A binder for this site on a bacterial DUF2442 domain-containing protein had to solve a mixed chemical problem. Acidic and amide side chains lay among aromatic rings, prolines and aliphatic groups, spread over helices and loops. Covering the nonpolar parts risked stripping water from neighbouring charges, which would then need new partners.

The target sequence: MIPKVIEIKPLEGYRLWLRFHDGTSGTVDLSAELWGPMFEPLKDKNLFAQATIDPELETVTWPNGADLAPEFLYQQTVQS

The starting binder, a nanobody (VHH): EVQLVESGGGLVQAGGSLRLSCVASGIIIDLNRMAWYRQPPGNERDWVATIRGGRIHYADSVKGRFTVSRDNAKNTLYLQMNSLEPEDTATYYCWDKRNQIWGQGTLVTVSS

Predicted structure:
């Protein structure tokens, strides 16, 4: 079972509210993920807030090409 | 033919190490959009690690013990497993997200 992100709501404080195909939903805090060449630019709150769902990848992506493993996002959601 | 083939499984004592390989043939794959899963005997398939967006994410149960790597020239994905524990006993599968293809699996048995 590979989780699919079906809904996203960017929140303040480098957080996203997400819903998955199985009805699981919750808030993930991505502040600890904003390191390295691809993710450090997302510290710009305006860019971070432009998170969307890529329809092919069925996970969170940003305009600079960053994306995250849907399994990682799912793990973070169920732990919250 | 289009396929993913895992290899490198076997019997190992607790505390030991194994390296699994996943070889893709017959297709062009993006080794940056791959994952490892495992299925313990009598249980559901569990997530192990995923490569996406230039980053590798690990399940908490394997973080620090398992490492994913790639050899683009050989079209091969690797899983290095260290400090193996009996609960790591499972059939290990690689997964190609783009083509939605599973490999056949390779069995890892960790004895105490």
């Amino acid at each position: 079972m590979i989780p699919k992100v079906i809904e996203i709501k960017p929140l303040e404080g480098y957080r996203l509210w997400l819903r998955f195909h199985d009805g699981t939903s919750g808030t993930v805090d991505l502040s600890a993920e904003l390191w390295g060449p691809m993710f450090e630019p997302l510290k710009d709150k305006n860019l971070f807030a432009q998170a969307t769902i890529d329809p092919e990848l069925e996970t969170v992506t940003w305009p600079n090409g960053a994306d995250l493993a849907p399994e990682f996002l799912y793990q973070q959601t169920v732990q919250s | 033919e289009v396929q993913l083939v895992e290899s490198g499984g076997g019997l190992v004592q607790a505390g030991g190490s194994l390296r699994l390989s996943c070889v893709a043939s017959g297709i062009i794959i993006d080794l940056n959009r791959m994952a490892w899963y495992r299925q313990p005997p009598g249980n559901e398939r569990d997530w192990v690690a995923t490569i996406r967006g230039g980053r590798i994410h690990y399940a908490d149960s394997v973080k620090g013990r398992f490492t994913v790597s790639r050899d683009n020239a050989k079209n091969t994905l690797y899983l290095q497993m260290n400090s193996l524990e009996p609960e790591d006993t499972a059939t290990y599968y690689c997964w190609d997200k783009r083509n939605q293809i599973w490999g056949q699996g390779t069995l890892v048995t960790v004895s105490s």

Residues are numbered sequentially along each chain, not by an antibody scheme. All structures and binding outcomes here were computed, and none was tested at the bench.

In the starting model, the binder's CDR2 reached target E33, W35, F39 and the stretch from A69 to F72. Framework residues met target I2, E71, F72, Q75 and Q79, while CDR1 faced target L57 and D67, and CDR3 touched target I2. This design was the first running best.

## Candidate 1: R55->Y

The substitution R55->Y in CDR2 made predicted affinity fall sharply. The arginine had formed a salt bridge with target E33, hydrogen-bonded to the backbone of target E33 and W35, and lain against target W35 and F39. With tyrosine, no reliable binding pose emerged. A ring can pack against aromatics, but it probably could not replace arginine's charge and multiple hydrogen-bond donors.

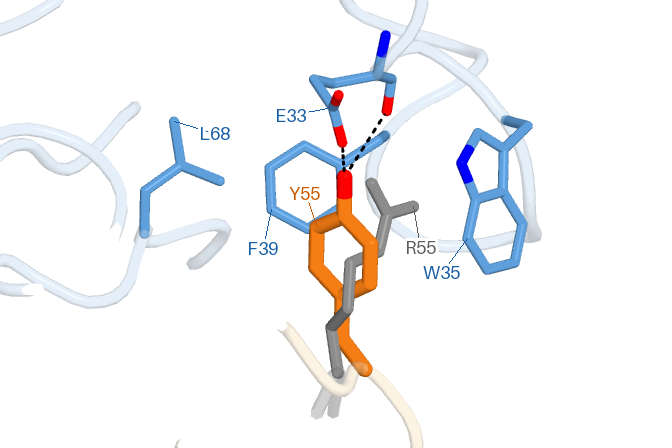
R55->Y beside target E33, W35 and F39, with the old side chain gray, the new one orange and target residues blue. Here and below, any dashes link polar atoms that lie close in one sampled model; the description keeps to bonds found in a majority of the models.

## Candidate 2: R55->S

With R55->S, computed binding went far down, and the binder could not be placed with confidence. Serine is too short to span the same acid, backbone and rings. Since both a large and a small neutral replacement fared badly, this pocket appeared to need arginine's combination of reach and charge.

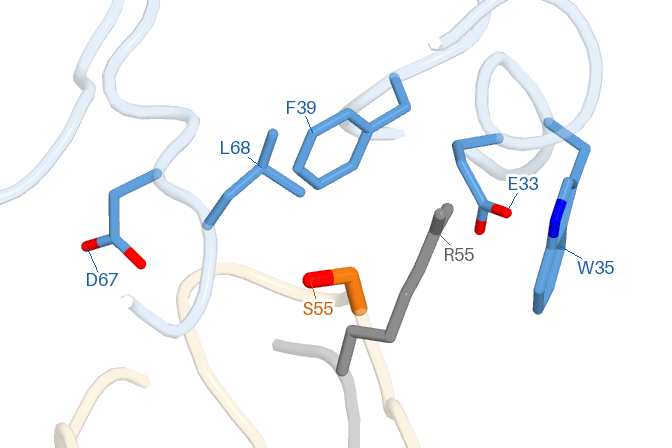
R55->S near target E33, W35 and F39.

## Candidate 3: A59->T, K97->H

Together, A59->T in CDR2 and K97->H in CDR3 were predicted to stabilize the complex. The alanine had only grazed target Q75, whereas threonine hydrogen-bonded to it. The lysine had brushed target L57 and E58, and histidine settled against that leucine. Either firmer contact might have offset the packing lost between binder R33 and target L57, and between binder T50 and target E71. Both substitutions entered the running best.

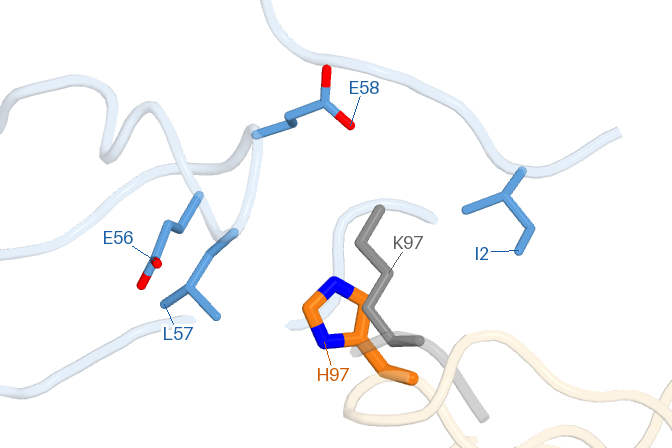
K97->H near target E56, L57 and E58.

## Candidate 4: R33->Y, W95->D

Predicted affinity fell steeply with R33->Y in CDR1 and W95->D in CDR3. In the running best, the arginine had rested on target A69 and P70, and the tryptophan on target I2. The variant had no dependable pose. Aspartate is a poor partner for an isoleucine, but its effect could not be separated from the tyrosine's.

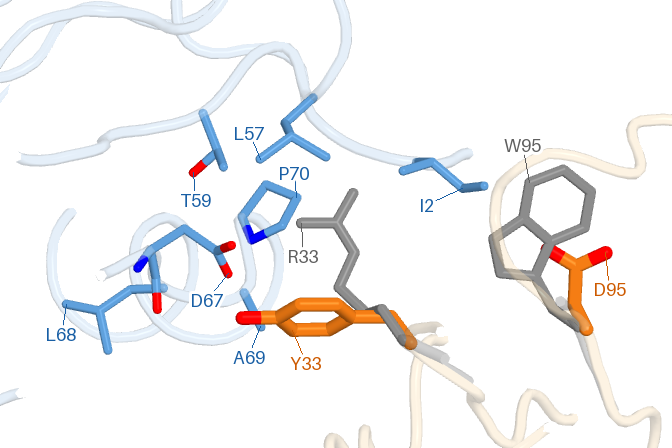
R33->Y and W95->D, laid onto the earlier pose, near target I2, A69 and P70.

## Candidate 5: R52->L

Computed binding went up with R52->L in CDR2. A salt bridge to target D67 gave way to leucine packing against target D67, L68 and A69. Binder G53 gained a backbone hydrogen bond to target D67, and binder R33 and T50 recovered their lost packing, although a few contacts with target E33, F72 and Q75 disappeared. Exposed salt bridges compete with water, so a close nonpolar fit was plausibly worth more here. This became the running best.

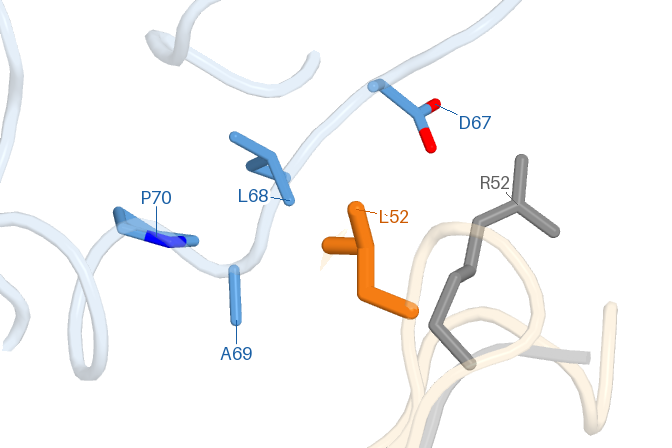
R52->L against target D67, L68 and A69.

## Candidate 6: N32->D, H57->Y

The pair N32->D in CDR1 and H57->Y in CDR2 was predicted to destabilize the complex greatly. Binder position 32 made no lasting contact in either form. Tyrosine kept the histidine's packing on target F72 and added target A69. These contacts did not explain the drop.

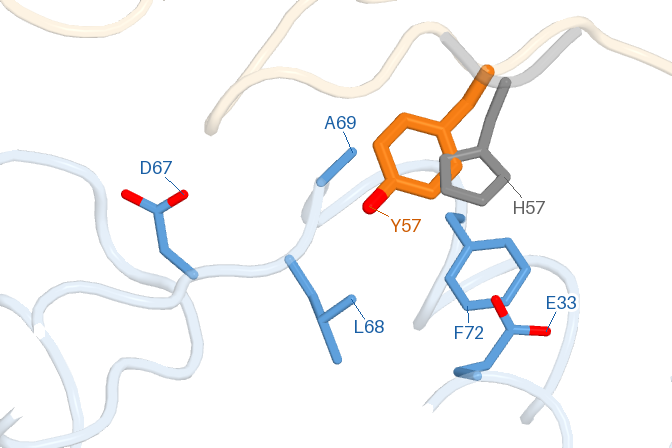
H57->Y beside target A69 and F72.

## Candidate 7: R33->K, R55->S, T59->D, W95->S

Combining R33->K, R55->S, T59->D and W95->S sent computed binding far down, leaving no trustworthy pose. The replaced residues had contacted target L57 and D67, the pocket around target E33, target Q75 (lightly) and target I2, respectively. R55->S had been very damaging alone and may have sufficed, so little could be learned about the other three.

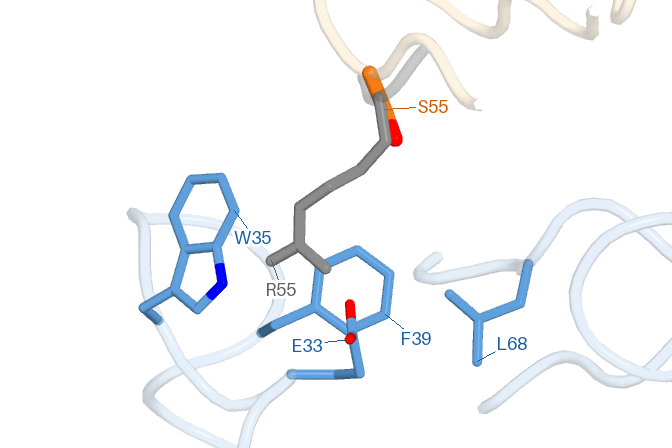
R55->S, laid onto the earlier pose, near target E33, W35 and F39.

## Candidate 8: H57->M, R98->Y

Predicted affinity fell a long way with H57->M and the CDR3 substitution R98->Y. The histidine had packed on target F72, while the arginine had paired with target E56 and leaned on target L57. Neither replacement held a contact. The binder also shifted, pulling its T50 and L52 out of some of their packing, so the damage seemed to spread beyond the altered positions.

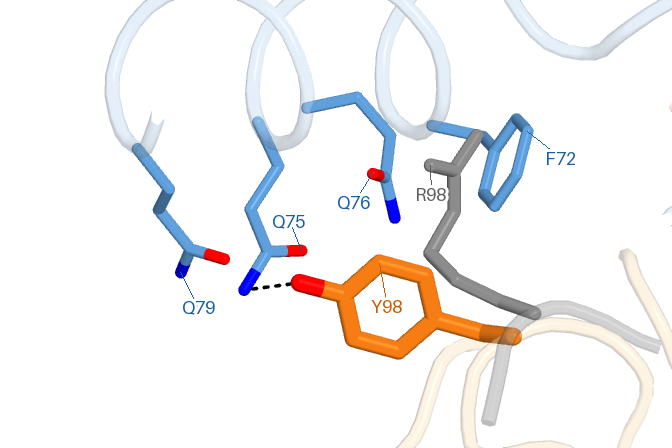
R98->Y, with the old binder laid onto the new pose, near target F72, Q75, Q76 and Q79.

## Candidate 9: T50->R, L52->W, H57->W, R98->K

Computed binding went down with T50->R, L52->W and H57->W in CDR2, plus R98->K. Binder R50 turned a hydrogen bond to target E71 into a salt bridge. Binder W52 spread further, reaching target L57, T59 and P70 and adding hydrogen bonds, while binder W57 covered target F39, L68 and A69 as well as F72.

However, the lysine lost the arginine's hold on target E56 and L57. Binder G53 let go of target D67, and binder H97 exchanged target P70 and E71 for target L57. Three bulky neighbours may have crowded the interface, and their extra contacts did not yield a better prediction.

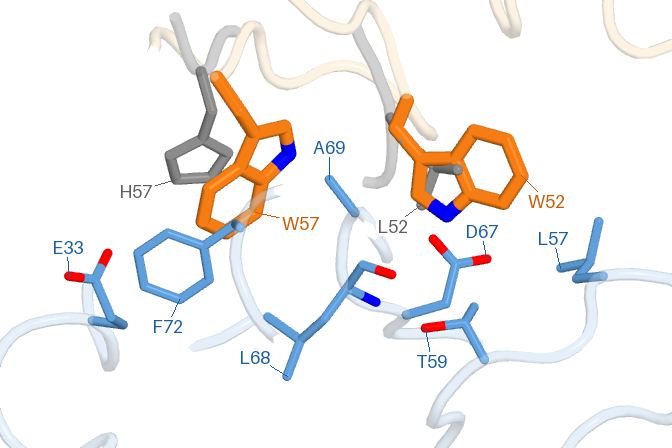
L52->W and H57->W around target D67, L68, A69 and F72.

## Candidate 10: H57->Y, R98->K

With H57->Y and R98->K, predicted affinity stayed about level. Tyrosine extended the packing from target F72 to target L68 and A69. Lysine again failed to keep the contacts with target E56 and L57, and binder R33 lost its salt bridge to target D67. Gains and losses may have cancelled, and the running best was unchanged. Tyrosine was evidently tolerable here, despite candidate 6.

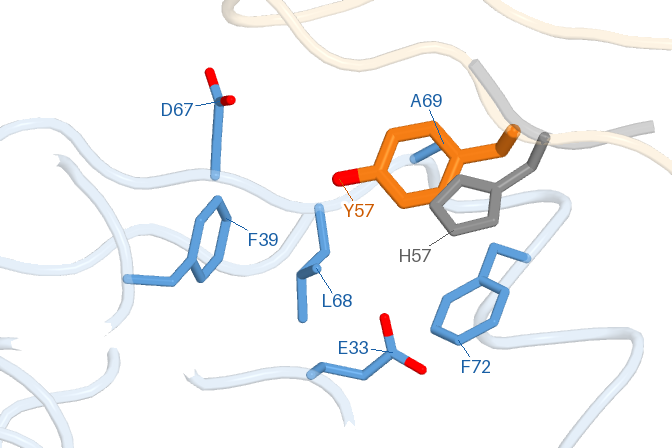
H57->Y against target L68, A69 and F72.

## Candidate 11: R33->F, I56->L, H57->Y, Q100->D

Predicted affinity rose with R33->F, I56->L, H57->Y and Q100->D, which spanned all three CDRs. Phenylalanine gave up the salt bridge to target D67 but covered target L57 and P70, both natural partners for a ring. Tyrosine packed on target L68, A69 and F72 and hydrogen-bonded to the backbone of target D67.

Binder position 56 stayed clear of the target, and the aspartate in CDR3 lost the glutamine's hydrogen bonds to target E56 and E58. Binder H97 left target P70 and E71 for the backbone of target E56. Better nonpolar coverage was a plausible cause, though no single substitution could be credited. All four joined the running best.

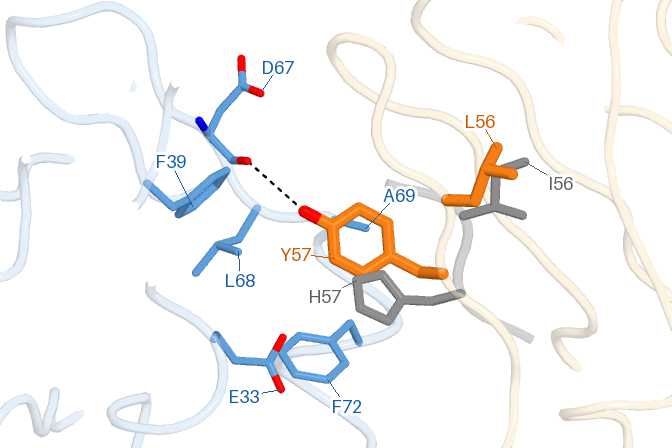
H57->Y and I56->L near target D67, L68, A69 and F72.

## Candidate 12: L52->I, Y57->A

L52->I with Y57->A was predicted to destabilize the complex severely, and no convincing pose remained. Leucine and tyrosine had jointly covered target D67, L68 and A69, with the ring also reaching target F72. Alanine removed that ring, while isoleucine moved a branch closer to the backbone. Either could have spoiled the fit.

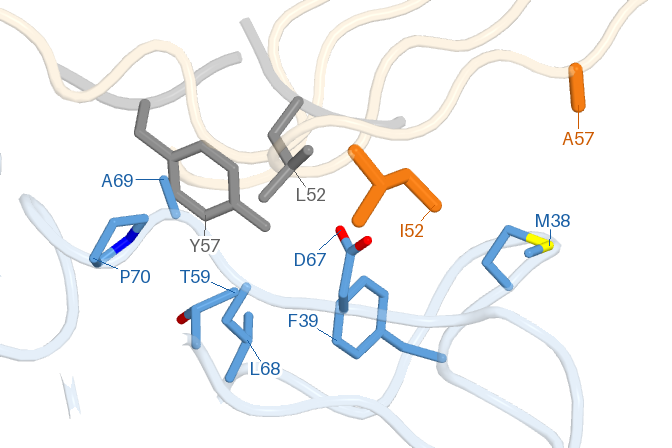
L52->I and Y57->A near target D67, L68 and A69.

## Candidate 13: F33->L, T50->R

Computed binding went down heavily with F33->L and T50->R, and the binder's placement became uncertain. The phenylalanine had covered target L57 and P70, and the threonine had touched target A69 while hydrogen-bonding to target E71. Arginine here had now appeared in two weaker predictions, hinting at limited room, although it was never tested alone.

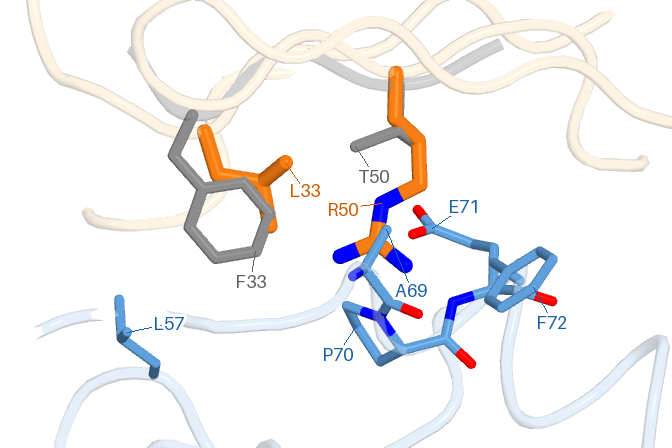
T50->R and F33->L, laid onto the earlier pose, near target L57, P70 and E71.

## Candidate 14: G54->D

G54->D in CDR2 caused a large fall in predicted affinity. The glycine had made no steady contact, the aspartate merely skimmed target P37, and binder H97 lost its hydrogen bond to the backbone of target E56. Such small changes hardly explained the result. Glycine may have allowed a loop shape that presented the adjacent binder R55, or the added charge may have been unwelcome on an acidic surface.

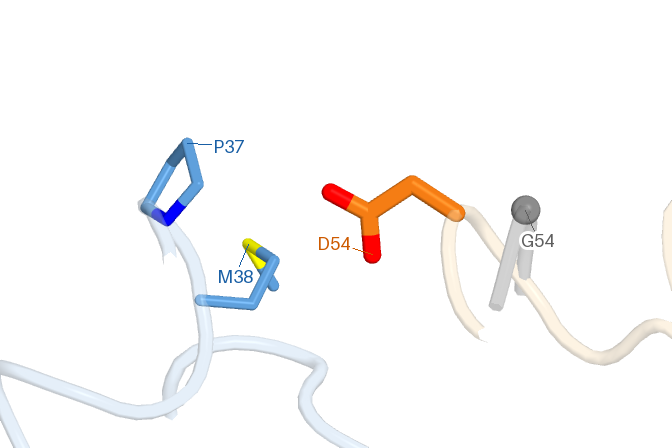
G54->D near target P37 and M38.

## Candidate 15: R55->K, Y57->N

Under R55->K and Y57->N, computed binding went far down, with no credible pose. Lysine kept the charge that had paired with target E33, but lacked the flat guanidinium suited to target W35 and F39. Asparagine offered little to replace the ring on target L68, A69 and F72. Keeping the charge was not enough in this pairing.

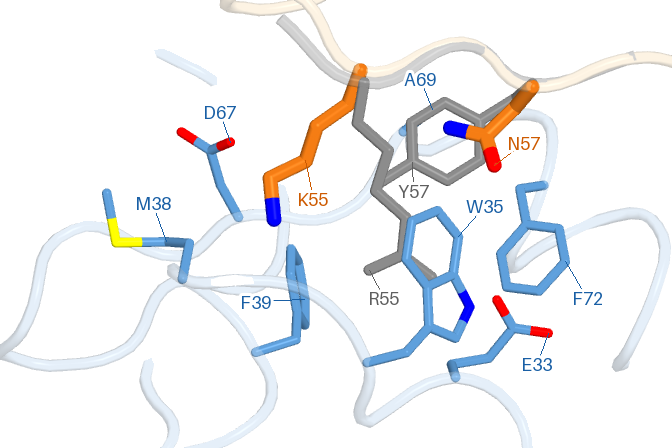
R55->K and Y57->N, laid onto the earlier pose, near target E33, W35, F39 and F72.

## Candidate 16: L52->I, Y57->I

A strong predicted destabilization followed L52->I and Y57->I. The shared packing on target L68 and A69 could no longer be modelled reliably. Both replacements were hydrophobic, which suggested that shape mattered too, although the isoleucine at binder position 52 could have accounted for both this result and candidate 12.

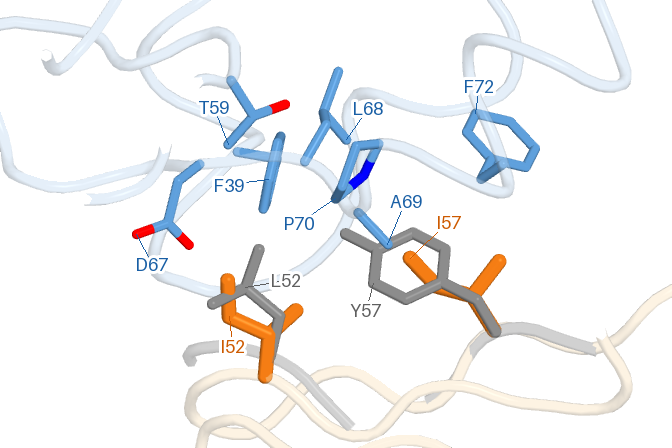
L52->I and Y57->I, laid onto the earlier pose, near target L68, A69 and F72.

## Candidate 17: F33->Y, Y57->T

Predicted affinity fell markedly with F33->Y and Y57->T, and no firm pose was found. The first added a hydroxyl to the ring that had covered target L57 and P70. The second probably left too short a side chain to span target L68, A69 and F72. Their costs could not be separated.

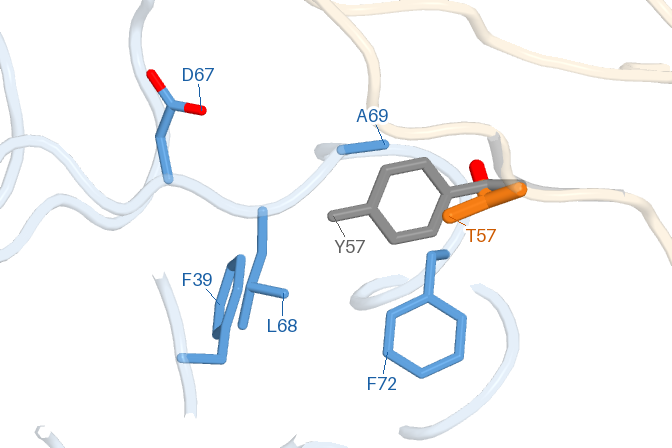
Y57->T, laid onto the earlier pose, near target L68, A69 and F72.

## Candidate 18: N32->D, T59->A

Computed binding went up with N32->D and T59->A. Binder position 32 still made no steady contact, and the restored alanine only grazed target Q75, giving up the threonine's hydrogen bond. Binder D60, however, gained packing and a backbone hydrogen bond to that glutamine, and framework R45 reached target M1. Binder H97 lost contact with target E56 and L57.

The framework may have seated more closely. Both substitutions entered the running best, although N32->D had featured in the large drop of candidate 6, a reminder that context matters.

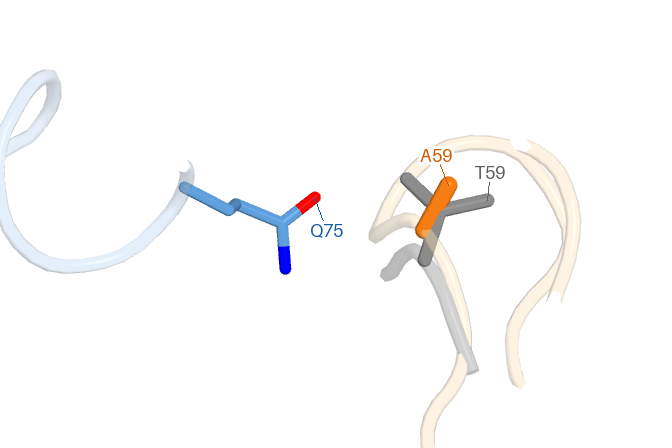
T59->A beside target Q75.

## Candidate 19: F33->V, T50->N

F33->V and T50->N were predicted to destabilize the complex substantially, leaving the pose unresolved. Valine probably could not span target L57 and P70 as the ring had. Asparagine remained polar but may have lacked threonine's geometry for meeting target A69 and E71 together.

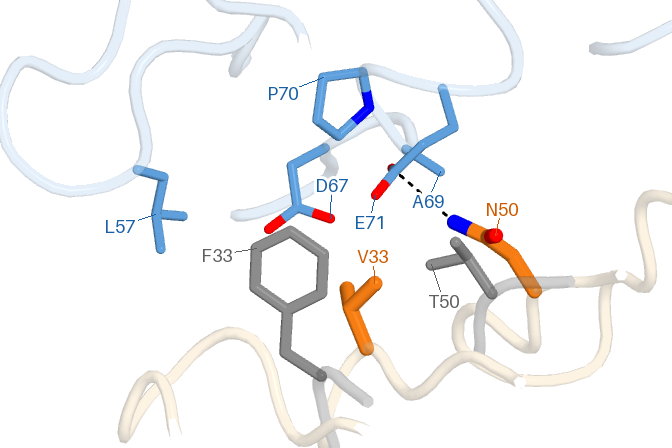
T50->N and F33->V near target L57, A69, P70 and E71.

## The resulting design

Candidate 18 was the overall best, with a confidently modelled interface and predicted affinity far above the start. It carried N32->D, R33->F, R52->L, I56->L, H57->Y, K97->H and Q100->D.

Its sequence: EVQLVESGGGLVQAGGSLRLSCVASGIIIDLDFMAWYRQPPGNERDWVATILGGRLYYADSVKGRFTVSRDNAKNTLYLQMNSLEPEDTATYYCWDHRNDIWGQGTLVTVSS

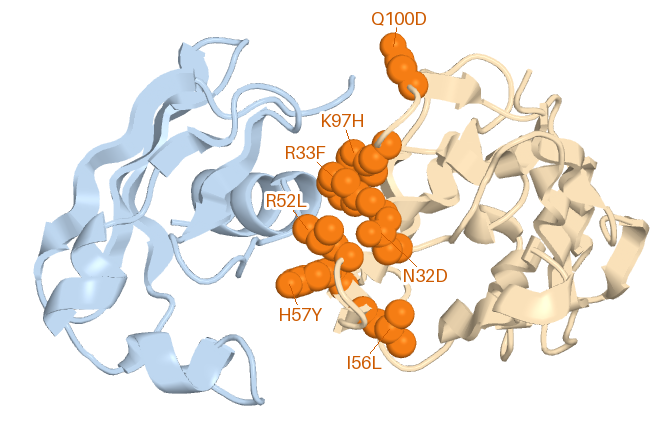
The whole final complex, with the target pale blue, the binder pale orange and side chains that differ from the start as orange spheres.

The predictions favored arginine at binder position 55, pairing with target E33 and lying against target W35 and F39, with glycine kept at binder position 54. They favored leucine at binder position 52 against target D67 and L68. With less certainty, because these changed in groups, they favored phenylalanine at binder position 33 over target L57 and P70, and a ring such as tyrosine at binder position 57 over target L68, A69 and F72.

Around that core, binder Y37, T50 and H97 hydrogen-bonded to target E71, and binder Y58 and D60 held target Q75. Binder W47 packed on target E71, F72 and Q75, while binder W95 and W102 covered target I2. Several of these positions were never varied, so their roles rested on the model alone.

The predictions argued against replacing binder R55 or G54, and against combinations that removed the ring at binder position 33 or 57 or crowded CDR2 with bulky residues. Overall, they favored one well-placed positive charge beside closely fitted nonpolar side chains, with neutral hydrogen-bond donors for target E71.